The target is the X8 domain-containing protein from Lupinus angustifolius.

Target sequence: MGSCNSSSWCIAKYLANDTELKNNILYVCDFLDDCKLIQPGGSCFIPDTLINHASVVMNEYYAKKGRNTWNCYFSGSGLITQSDPSYGSCKYA

Starting nanobody, numbered sequentially along the chain: QVQLQESGGGLVQPGGSLTLSCAASGYTFYPFAMGWFRQAPGKENEGVAAIKIRRGTTTYADSVKGRFTISRDNAKDTVYLRMNSLKPEDTAIYYCASKGLTESSGYLKWYWGQGTQVTVSS

Backbone model:
Amino acid sequence: MGSCNSSSWCIAKYLANDTELKNNILYVCDFLDDCKLIQPGGSCFIPDTLINHASVVMNEYYAKKGRNTWNCYFSGSGLITQSDPSYGSCKYA
Amino acid sequence: QVQLQESGGGLVQPGGSLTLSCAASGYTFYPFAMGWFRQAPGKENEGVAAIKIRRGTTTYADSVKGRFTISRDNAKDTVYLRMNSLKPEDTAIYYCASKGLTESSGYLKWYWGQGTQVTVSS
């Protein structure tokens, strides 16, 4: 397994607008072929907010692409963090 | 709110052809995917064909591969199901379905049309 910085995650910036967040979700869900984590019943559905759902899928993309800085760009809406954003049942990859 | 309008159903002889249409409205963003499901009397709902709107990727049930073709009109959120070489076992109510983002929280939800009857008989 390649060992990029496994201690980094991609999340949505606090001030990212709704249009950016929706575009990110559609883009990533198409890439991932589904988005079960953020669907009702998924481990990351709660809290049921746009920014939470966008952050989760943006990190799925980031992790799957190799955690390179450009994989978290998302037209300027992504933020790389060294703090694990996981919570409750929701484990960020 | 999302609405789906189907058209094109009817009666056709075995071996014949029919094209179904479905127009989606009420989305604030384009749908993630659109497709067709069918339900014959006494049987469970079965996926027939689907198309992802952004990339155009198509999928088909094994029972219709080579006979049915799904396509889309990008400008109008309309999909078509061209059905060739129809068989009596294709008789069913065909439902248009669309998968799109909910407006408030951005998860993907299925929306369904009312259904259109396709009958294949001699």

All structures and effects on binding here are computed, and none has been tested at the bench.

## Arg55 to Lys

Problem: In the binder's CDR2, Arg55 rests against the target's Asp30, forms a salt bridge with it and hydrogen bonds to its backbone. Would Arg55 to Lys help or hurt the interaction?

Solution: Neither, really, according to the prediction, so the starting design remains the parent. Lysine still touches Asp30 but loses both polar links, which suggests they are dispensable.

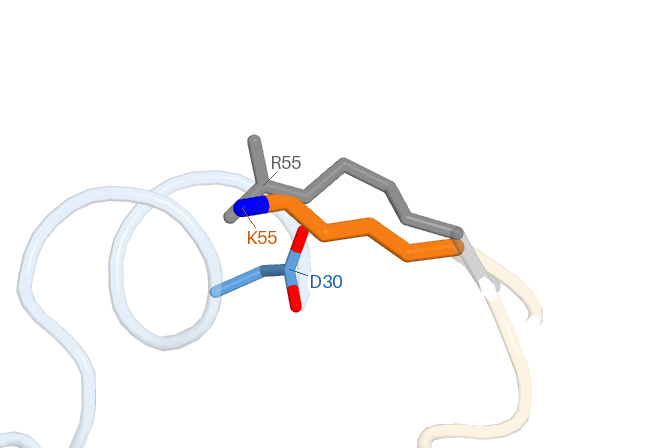
Arg55 to Lys beside the target's Asp30, with the old side chain gray, the new one orange and target residues blue. Dashes in these pictures mark polar contacts in a single prediction; only those that persist from model to model count as bonds in the text.

## Phe32 to Lys

Problem: Phe32 in CDR1 lies against the target's helical residues Leu26, Cys29 and Asp30. Should we expect Phe32 to Lys to keep, gain or lose binding?

Solution: It is likely to lose a great deal. The mutant cannot be placed reliably on the target, perhaps because a flexible, charged chain covers Leu26 and Cys29 poorly compared with a hydrophobic ring.

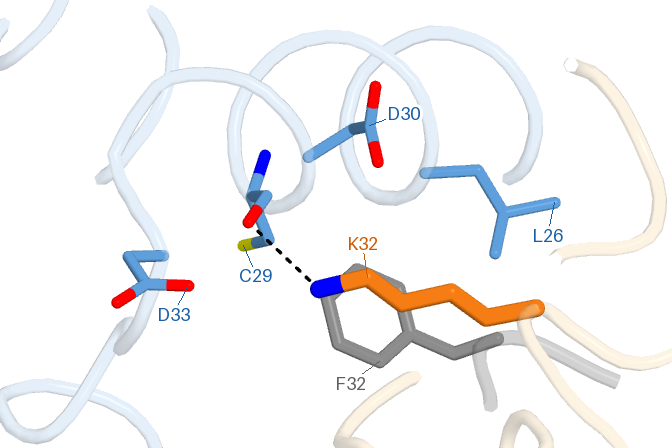
Phe32 to Lys, with the target's Leu26, Cys29, Asp30 and Asp33.

## Tyr107 to Glu and Leu108 to Gln

Problem: In CDR3, Tyr107 nestles against the target's Pro40, Phe45 and His53, while Leu108 touches its Cys29 and makes a backbone hydrogen bond to its Gln39. How would you characterise Tyr107 to Glu together with Leu108 to Gln?

Solution: Unfavourable: predicted binding suffers badly, and no convincing complex emerges. Polar replacements probably suit this largely nonpolar patch poorly, though the damage cannot be divided between the swaps.

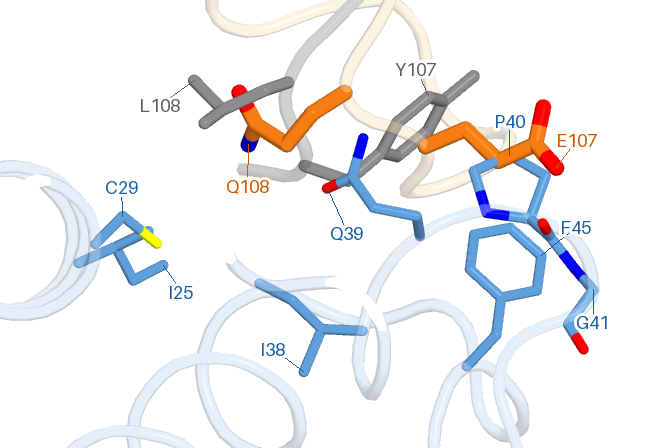
Tyr107 to Glu and Leu108 to Gln laid onto the parent's pose, with target residues including Cys29, Gln39, Pro40 and Phe45.

## Tyr107 to Arg

Problem: This mutant changes only the binder's Tyr107, the ring that meets the target's Pro40, Phe45 and His53. Does Tyr107 to Arg leave affinity intact?

Solution: No, predicted affinity drops sharply, and the binder's placement becomes uncertain. Arginine has plenty of reach, but its charged tip is probably a poor substitute for an aromatic face among three target rings.

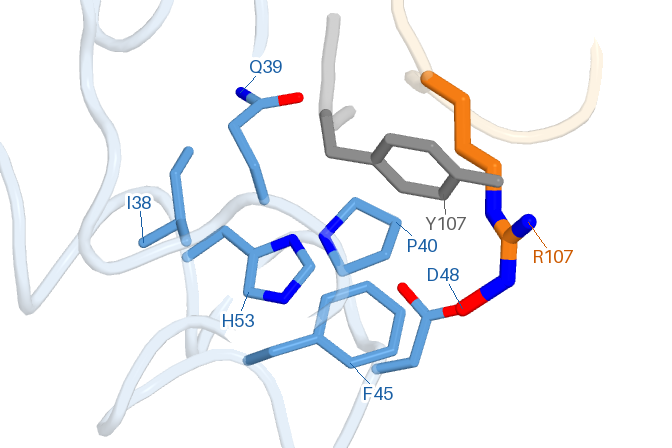
Tyr107 to Arg among target residues including Pro40, Phe45 and His53.

## Trp110 to Thr

Problem: Trp110 lies in CDR3 and has no lasting contact with the target. Does Trp110 to Thr enhance binding?

Solution: Yes, it enhances predicted binding, and this mutant becomes the parent. Threonine makes no consistent contact either, although the binder's Arg55 now touches the target's Phe31. Removing a bulky ring may let the loop settle differently, but the contacts offer no clear explanation.

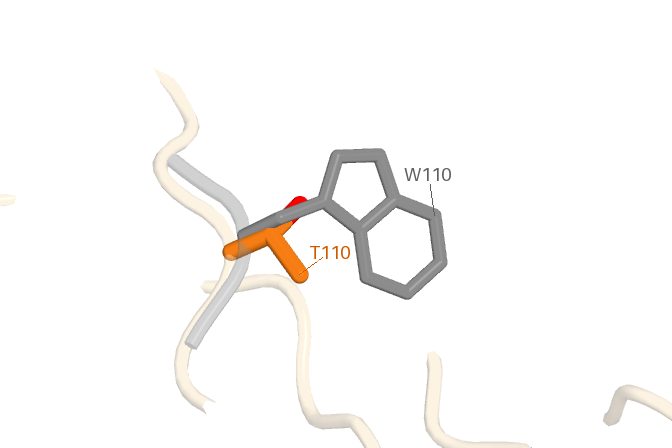
Trp110 to Thr, with no target residue close enough to draw.

## Lys52 to Asn and Leu108 to Ser

Problem: Lys52 in CDR2 forms a salt bridge with the target's Asp33, and Leu108 in CDR3 has a backbone hydrogen bond to the target's Gln39. Does combining Lys52 to Asn with Leu108 to Ser strengthen or weaken the complex?

Solution: It greatly weakens the modelled complex, leaving no dependable binding arrangement. The mutant gives up a charge pair and a hydrophobic side chain at once, and either or both could be responsible.

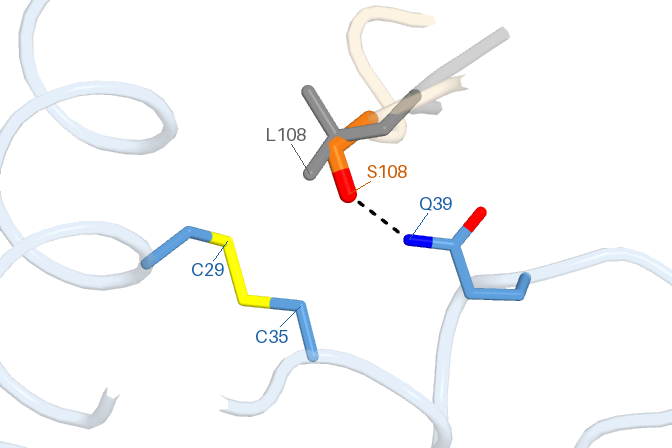
The Leu108 to Ser swap, with the target's Cys29, Cys35 and Gln39.

## Glu103 to Ile

Problem: Glu103 in CDR3 holds the target's Lys22 through a salt bridge and a backbone hydrogen bond. Would Glu103 to Ile help or hurt the interaction?

Solution: It is predicted to hurt severely. The binder finds no clear seat on the target, plausibly because isoleucine has no negative charge to offer the lysine.

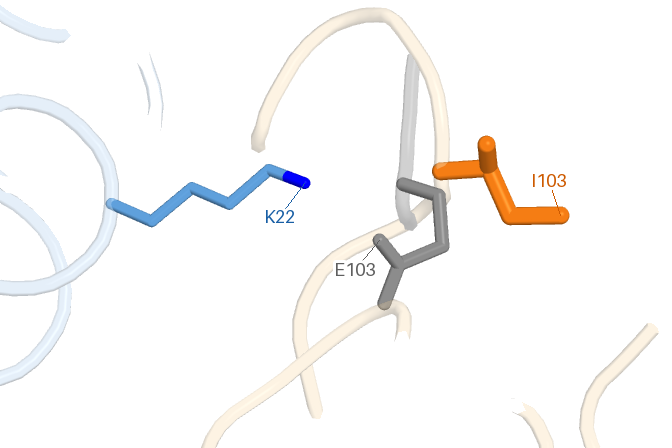
Glu103 to Ile beside the target's Lys22.

## Ser105 to Gly

Problem: Ser105 in CDR3 sits against the target's loop residues Asp48 and Thr49, hydrogen bonds to Asp48 and makes a backbone hydrogen bond to the target's His53. Is Ser105 to Gly expected to keep, gain or lose binding?

Solution: It is likely to keep it, and the parent stays as it is. Of those contacts, glycine retains only the bond to His53. Elsewhere, the binder's Arg55 leaves the target's Phe31, and its Glu103 loses the backbone bond to Lys22. The serine hydroxyl appears to be optional.

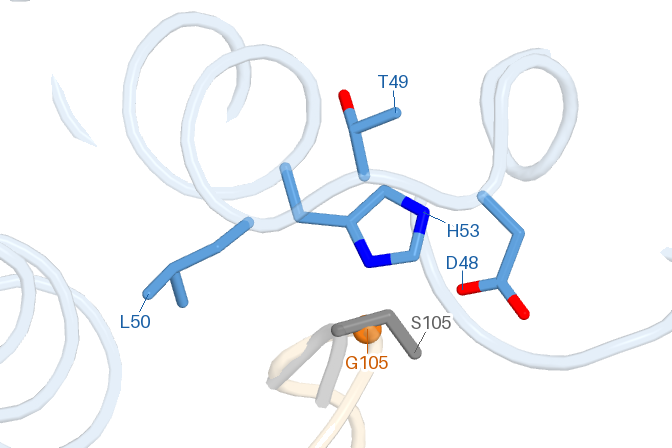
Ser105 to Gly, with the target's Asp48, Thr49, Leu50 and His53.

## Ser105 to Met

Problem: The parent still has Ser105 tucked beside the target's Asp48, Thr49 and His53. What is the effect of Ser105 to Met on binding?

Solution: Strongly unfavourable: computed binding suffers. Methionine keeps no stable contact, and the binder's Arg55 leaves the target's Phe31, though the binder's Gly106 picks up a backbone hydrogen bond to His53. Since glycine is tolerated, the likely trouble is too little room for a long side chain.

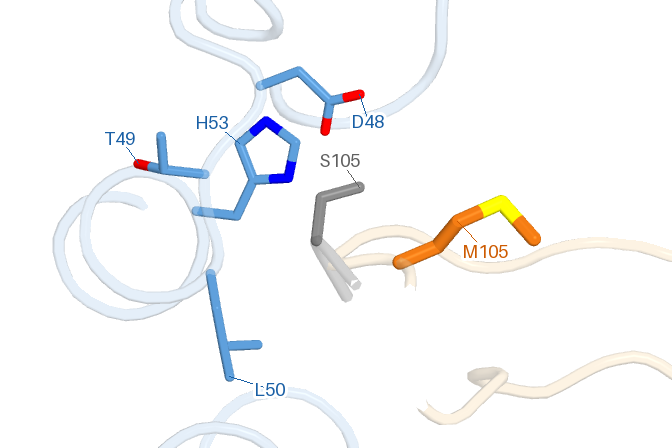
Ser105 to Met, with the target's Asp48, Thr49, Leu50 and His53.

## Arg55 to Pro

Problem: In this parent, Arg55 leans on the target's Asp30 and Phe31 and forms a salt bridge with Asp30. Does Arg55 to Pro leave affinity intact?

Solution: No, expected affinity falls steeply, with no trustworthy pose to inspect. Lysine loses the salt bridge harmlessly, so proline's fault more likely lies in its short reach or the constraint it puts on the CDR2 backbone.

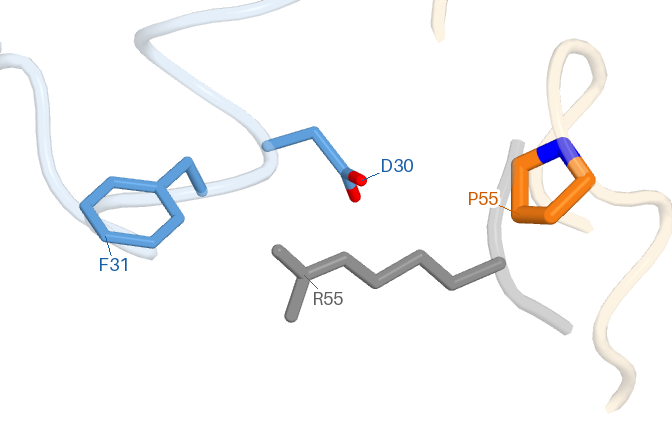
Arg55 to Pro beside the target's Asp30 and Phe31.

## Glu103 to Asp

Problem: The binder's Glu103 pairs with the target's Lys22 by charge and by a backbone hydrogen bond. Does Glu103 to Asp enhance binding?

Solution: No, it greatly reduces predicted binding, and the model yields no reliable complex. Aspartate keeps the charge but is one carbon shorter, so reach or geometry seems to matter here too.

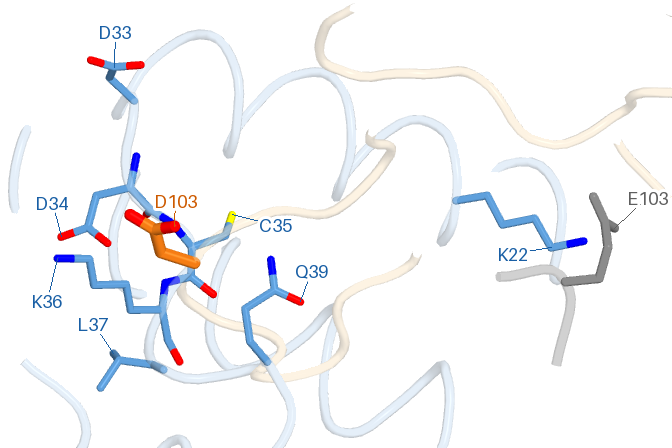
Glu103 to Asp laid onto the parent's pose, with target residues including Lys22, Asp33, Asp34 and Gln39.

## Tyr107 to Val

Problem: The binder's Tyr107 spans Pro40 and Phe45 in the target's loops and His53 in a helix. Does Tyr107 to Val strengthen or weaken the complex?

Solution: It weakens the predicted complex considerably. Valine reaches only Phe45, and the binder's Ser105 slips away from the target's Thr49. Being hydrophobic is apparently not enough when the side chain is too small to span the patch.

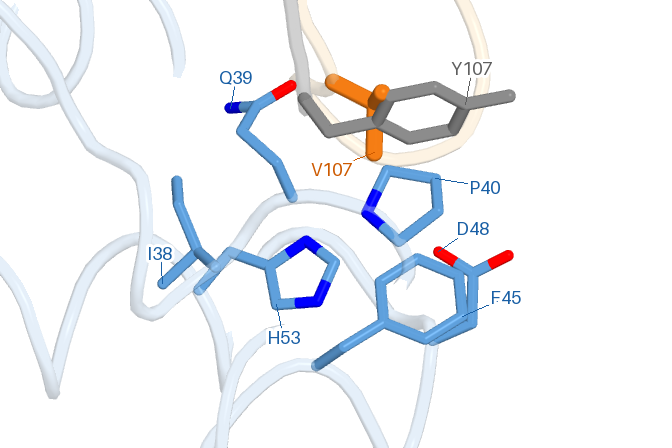
Tyr107 to Val among target residues including Pro40, Phe45 and His53.

## Arg54 to Tyr

Problem: Arg54 in CDR2 rests on Tyr27 in a target helix. Would Arg54 to Tyr help or hurt the interaction?

Solution: It hurts in the prediction, so arginine stays. The new tyrosine touches the target's Asp30 as well as Tyr27, so the contacts do not explain the loss. Touching more residues need not mean a better fit.

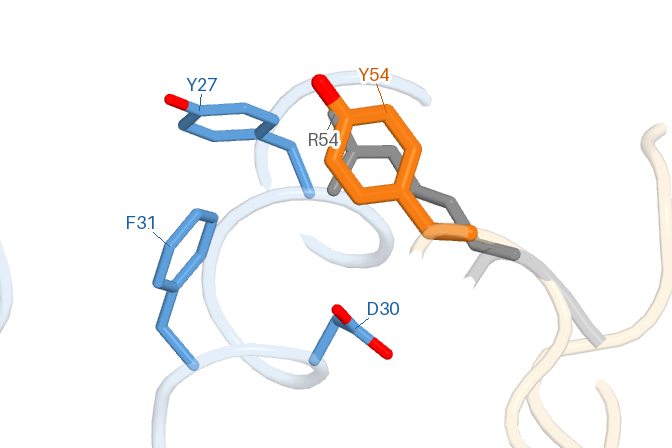
Arg54 to Tyr, with the target's Tyr27, Asp30 and Phe31.

## Glu103 to Trp

Problem: Back in CDR3, Glu103 has its salt bridge and backbone hydrogen bond to the target's Lys22. Would you expect Glu103 to Trp to keep, gain or lose binding?

Solution: It is likely to lose binding heavily, and the mutant's position on the target is unresolved. Taken with isoleucine and aspartate, this suggests the site needs glutamate's combination of charge and length.

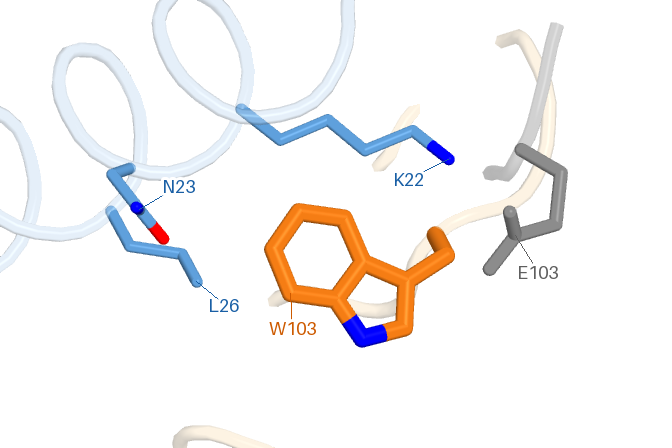
Glu103 to Trp, with the target's Lys22, Asn23 and Leu26.

## Phe29 to Leu

Problem: Phe29 in CDR1 lies along a target helix, touching Thr19, Lys22, Asn23 and Leu26. How would you characterise the effect of Phe29 to Leu?

Solution: Favourable: predicted binding improves, and Leu29 joins Thr110 in the new parent. Leucine keeps all those partners except Thr19, while the binder's Arg55 loses touch with the target's Phe31. A smaller hydrophobic group may sit more comfortably on this helix, though the contacts alone do not show why.

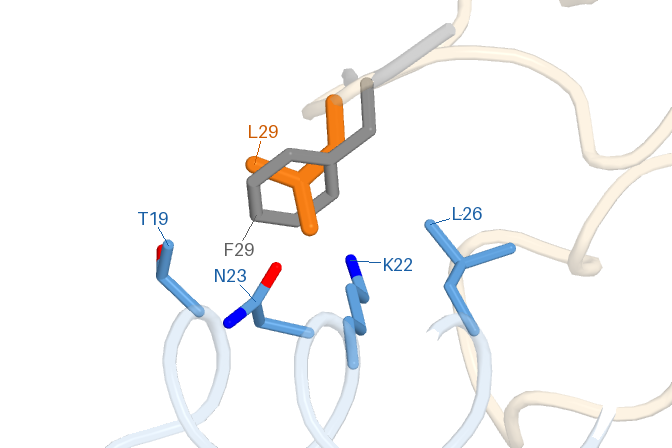
Phe29 to Leu, with the target's Thr19, Lys22, Asn23 and Leu26.

## Arg54 to Leu and Gly100 to Ile

Problem: In the new parent, Arg54 touches the target's Tyr27 and forms a salt bridge with its Asp30, while Gly100 in CDR3 has no regular target partner. Does Arg54 to Leu plus Gly100 to Ile leave affinity intact?

Solution: No, predicted affinity actually increases, and both swaps enter the parent. Leu54 lies against Tyr27 and Asp30 without the salt bridge, and Ile100 makes no persistent contact. Further along CDR3, Gly106 gains a backbone hydrogen bond to the target's His53, and Leu108 settles against the target's Gln39. Leucine may suit the Tyr27 ring, or isoleucine may steady the loop, but neither swap is tested alone.

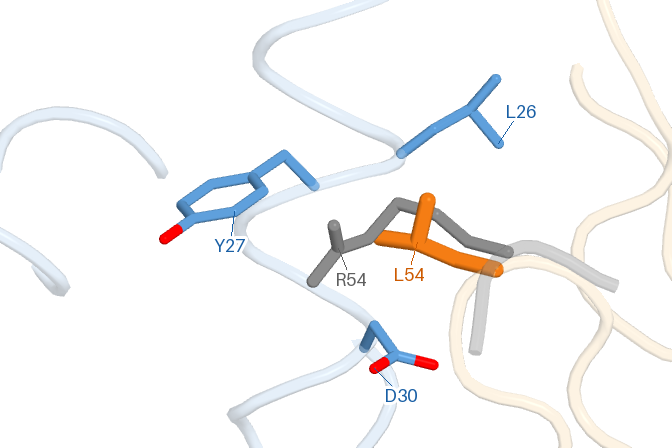
The Arg54 to Leu swap, with the target's Leu26, Tyr27 and Asp30.

## Leu108 to Ile

Problem: The binder's Leu108 now both touches the target's Gln39 and makes a backbone hydrogen bond to it. Does Leu108 to Ile strengthen or weaken the complex?

Solution: It weakens the modelled complex by a wide margin. Isoleucine keeps both links and also reaches the target's Asp34. The binder's Tyr30 gains contact with the target's Lys22, and its Lys52 hydrogen bonds to the backbone of the target's Asp30. In CDR1, however, Thr28 loses its hydrogen bond to Lys22, and Leu29 leaves both Lys22 and Asn23. Branching closer to the backbone may shift the binder enough to disturb this other loop.

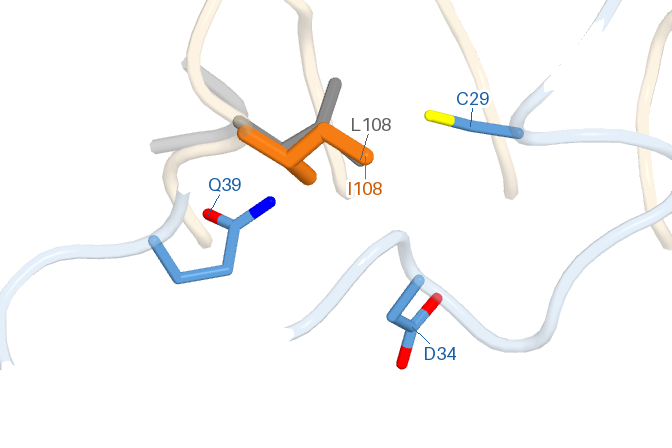
Leu108 to Ile, with the target's Cys29, Asp34 and Gln39.

## Leu29 to His and Tyr107 to Leu

Problem: The binder's Leu29 touches the target's Lys22, Asn23 and Leu26, while its Tyr107 covers the target's Gln39, Pro40, Phe45 and His53. Would Leu29 to His with Tyr107 to Leu help or hurt?

Solution: The pair is predicted to hurt a lot, so the parent stands. His29 touches Thr19, Lys22 and Leu26 on the target and hydrogen bonds to Asn23, while Leu107 keeps every partner but Gln39. The binder's Glu103 loses its backbone bond to Lys22, and its Ser105 no longer nestles against the target's Asp48 and Thr49. A loosened CDR3 would fit the other Tyr107 mutants, but His29 may share the blame.

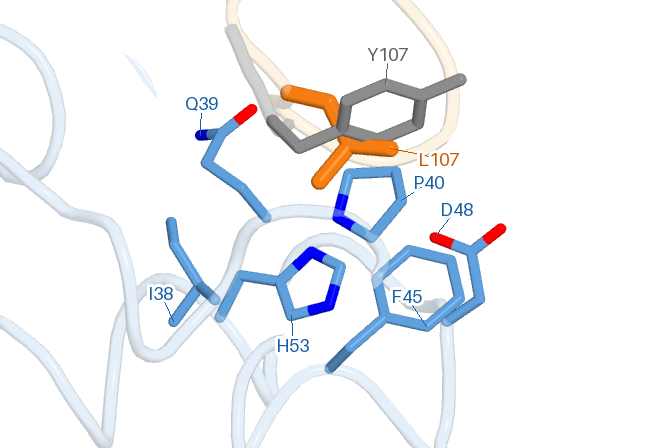
The Tyr107 to Leu swap among target residues including Gln39, Pro40, Phe45 and His53.

## What the target wants

The best design carries Phe29 to Leu, Arg54 to Leu, Gly100 to Ile and Trp110 to Thr. It is predicted to bind far better than the start, with a confidently modelled interface.

Final sequence: QVQLQESGGGLVQPGGSLTLSCAASGYTLYPFAMGWFRQAPGKENEGVAAIKILRGTTTYADSVKGRFTISRDNAKDTVYLRMNSLKPEDTAIYYCASKILTESSGYLKTYWGQGTQVTVSS

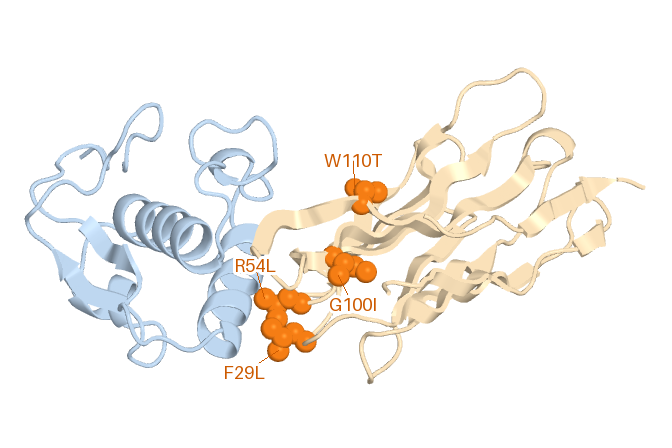
The whole final complex, with the target pale blue, the binder pale orange and side chains that differ from the start as orange spheres.

The predictions favour hydrophobic cover along the target helix from Lys22 to Asp30. The binder's Leu29, Tyr30, Phe32 and Leu101 gather around the target's Leu26, with leucine preferred to phenylalanine at binder position 29. The binder's Leu54 covers the target's Tyr27, though its benefit is seen only alongside Ile100. Next door, position 55 accepts arginine or lysine against the target's Asp30.

In CDR3, they favour glutamate at 103 for the target's Lys22, a small residue at 105, tyrosine at 107 across the target's Pro40, Phe45 and His53, and leucine at 108 beside its Gln39. Threonine is preferred to tryptophan at 110, even without steady contact.

On these predictions, a binder should avoid lysine at 32, tyrosine at 54, proline at 55, a long side chain at 105, and charged or smaller residues at 107. Conservative swaps need care too, since Glu103 to Asp and Leu108 to Ile both carry a large predicted cost.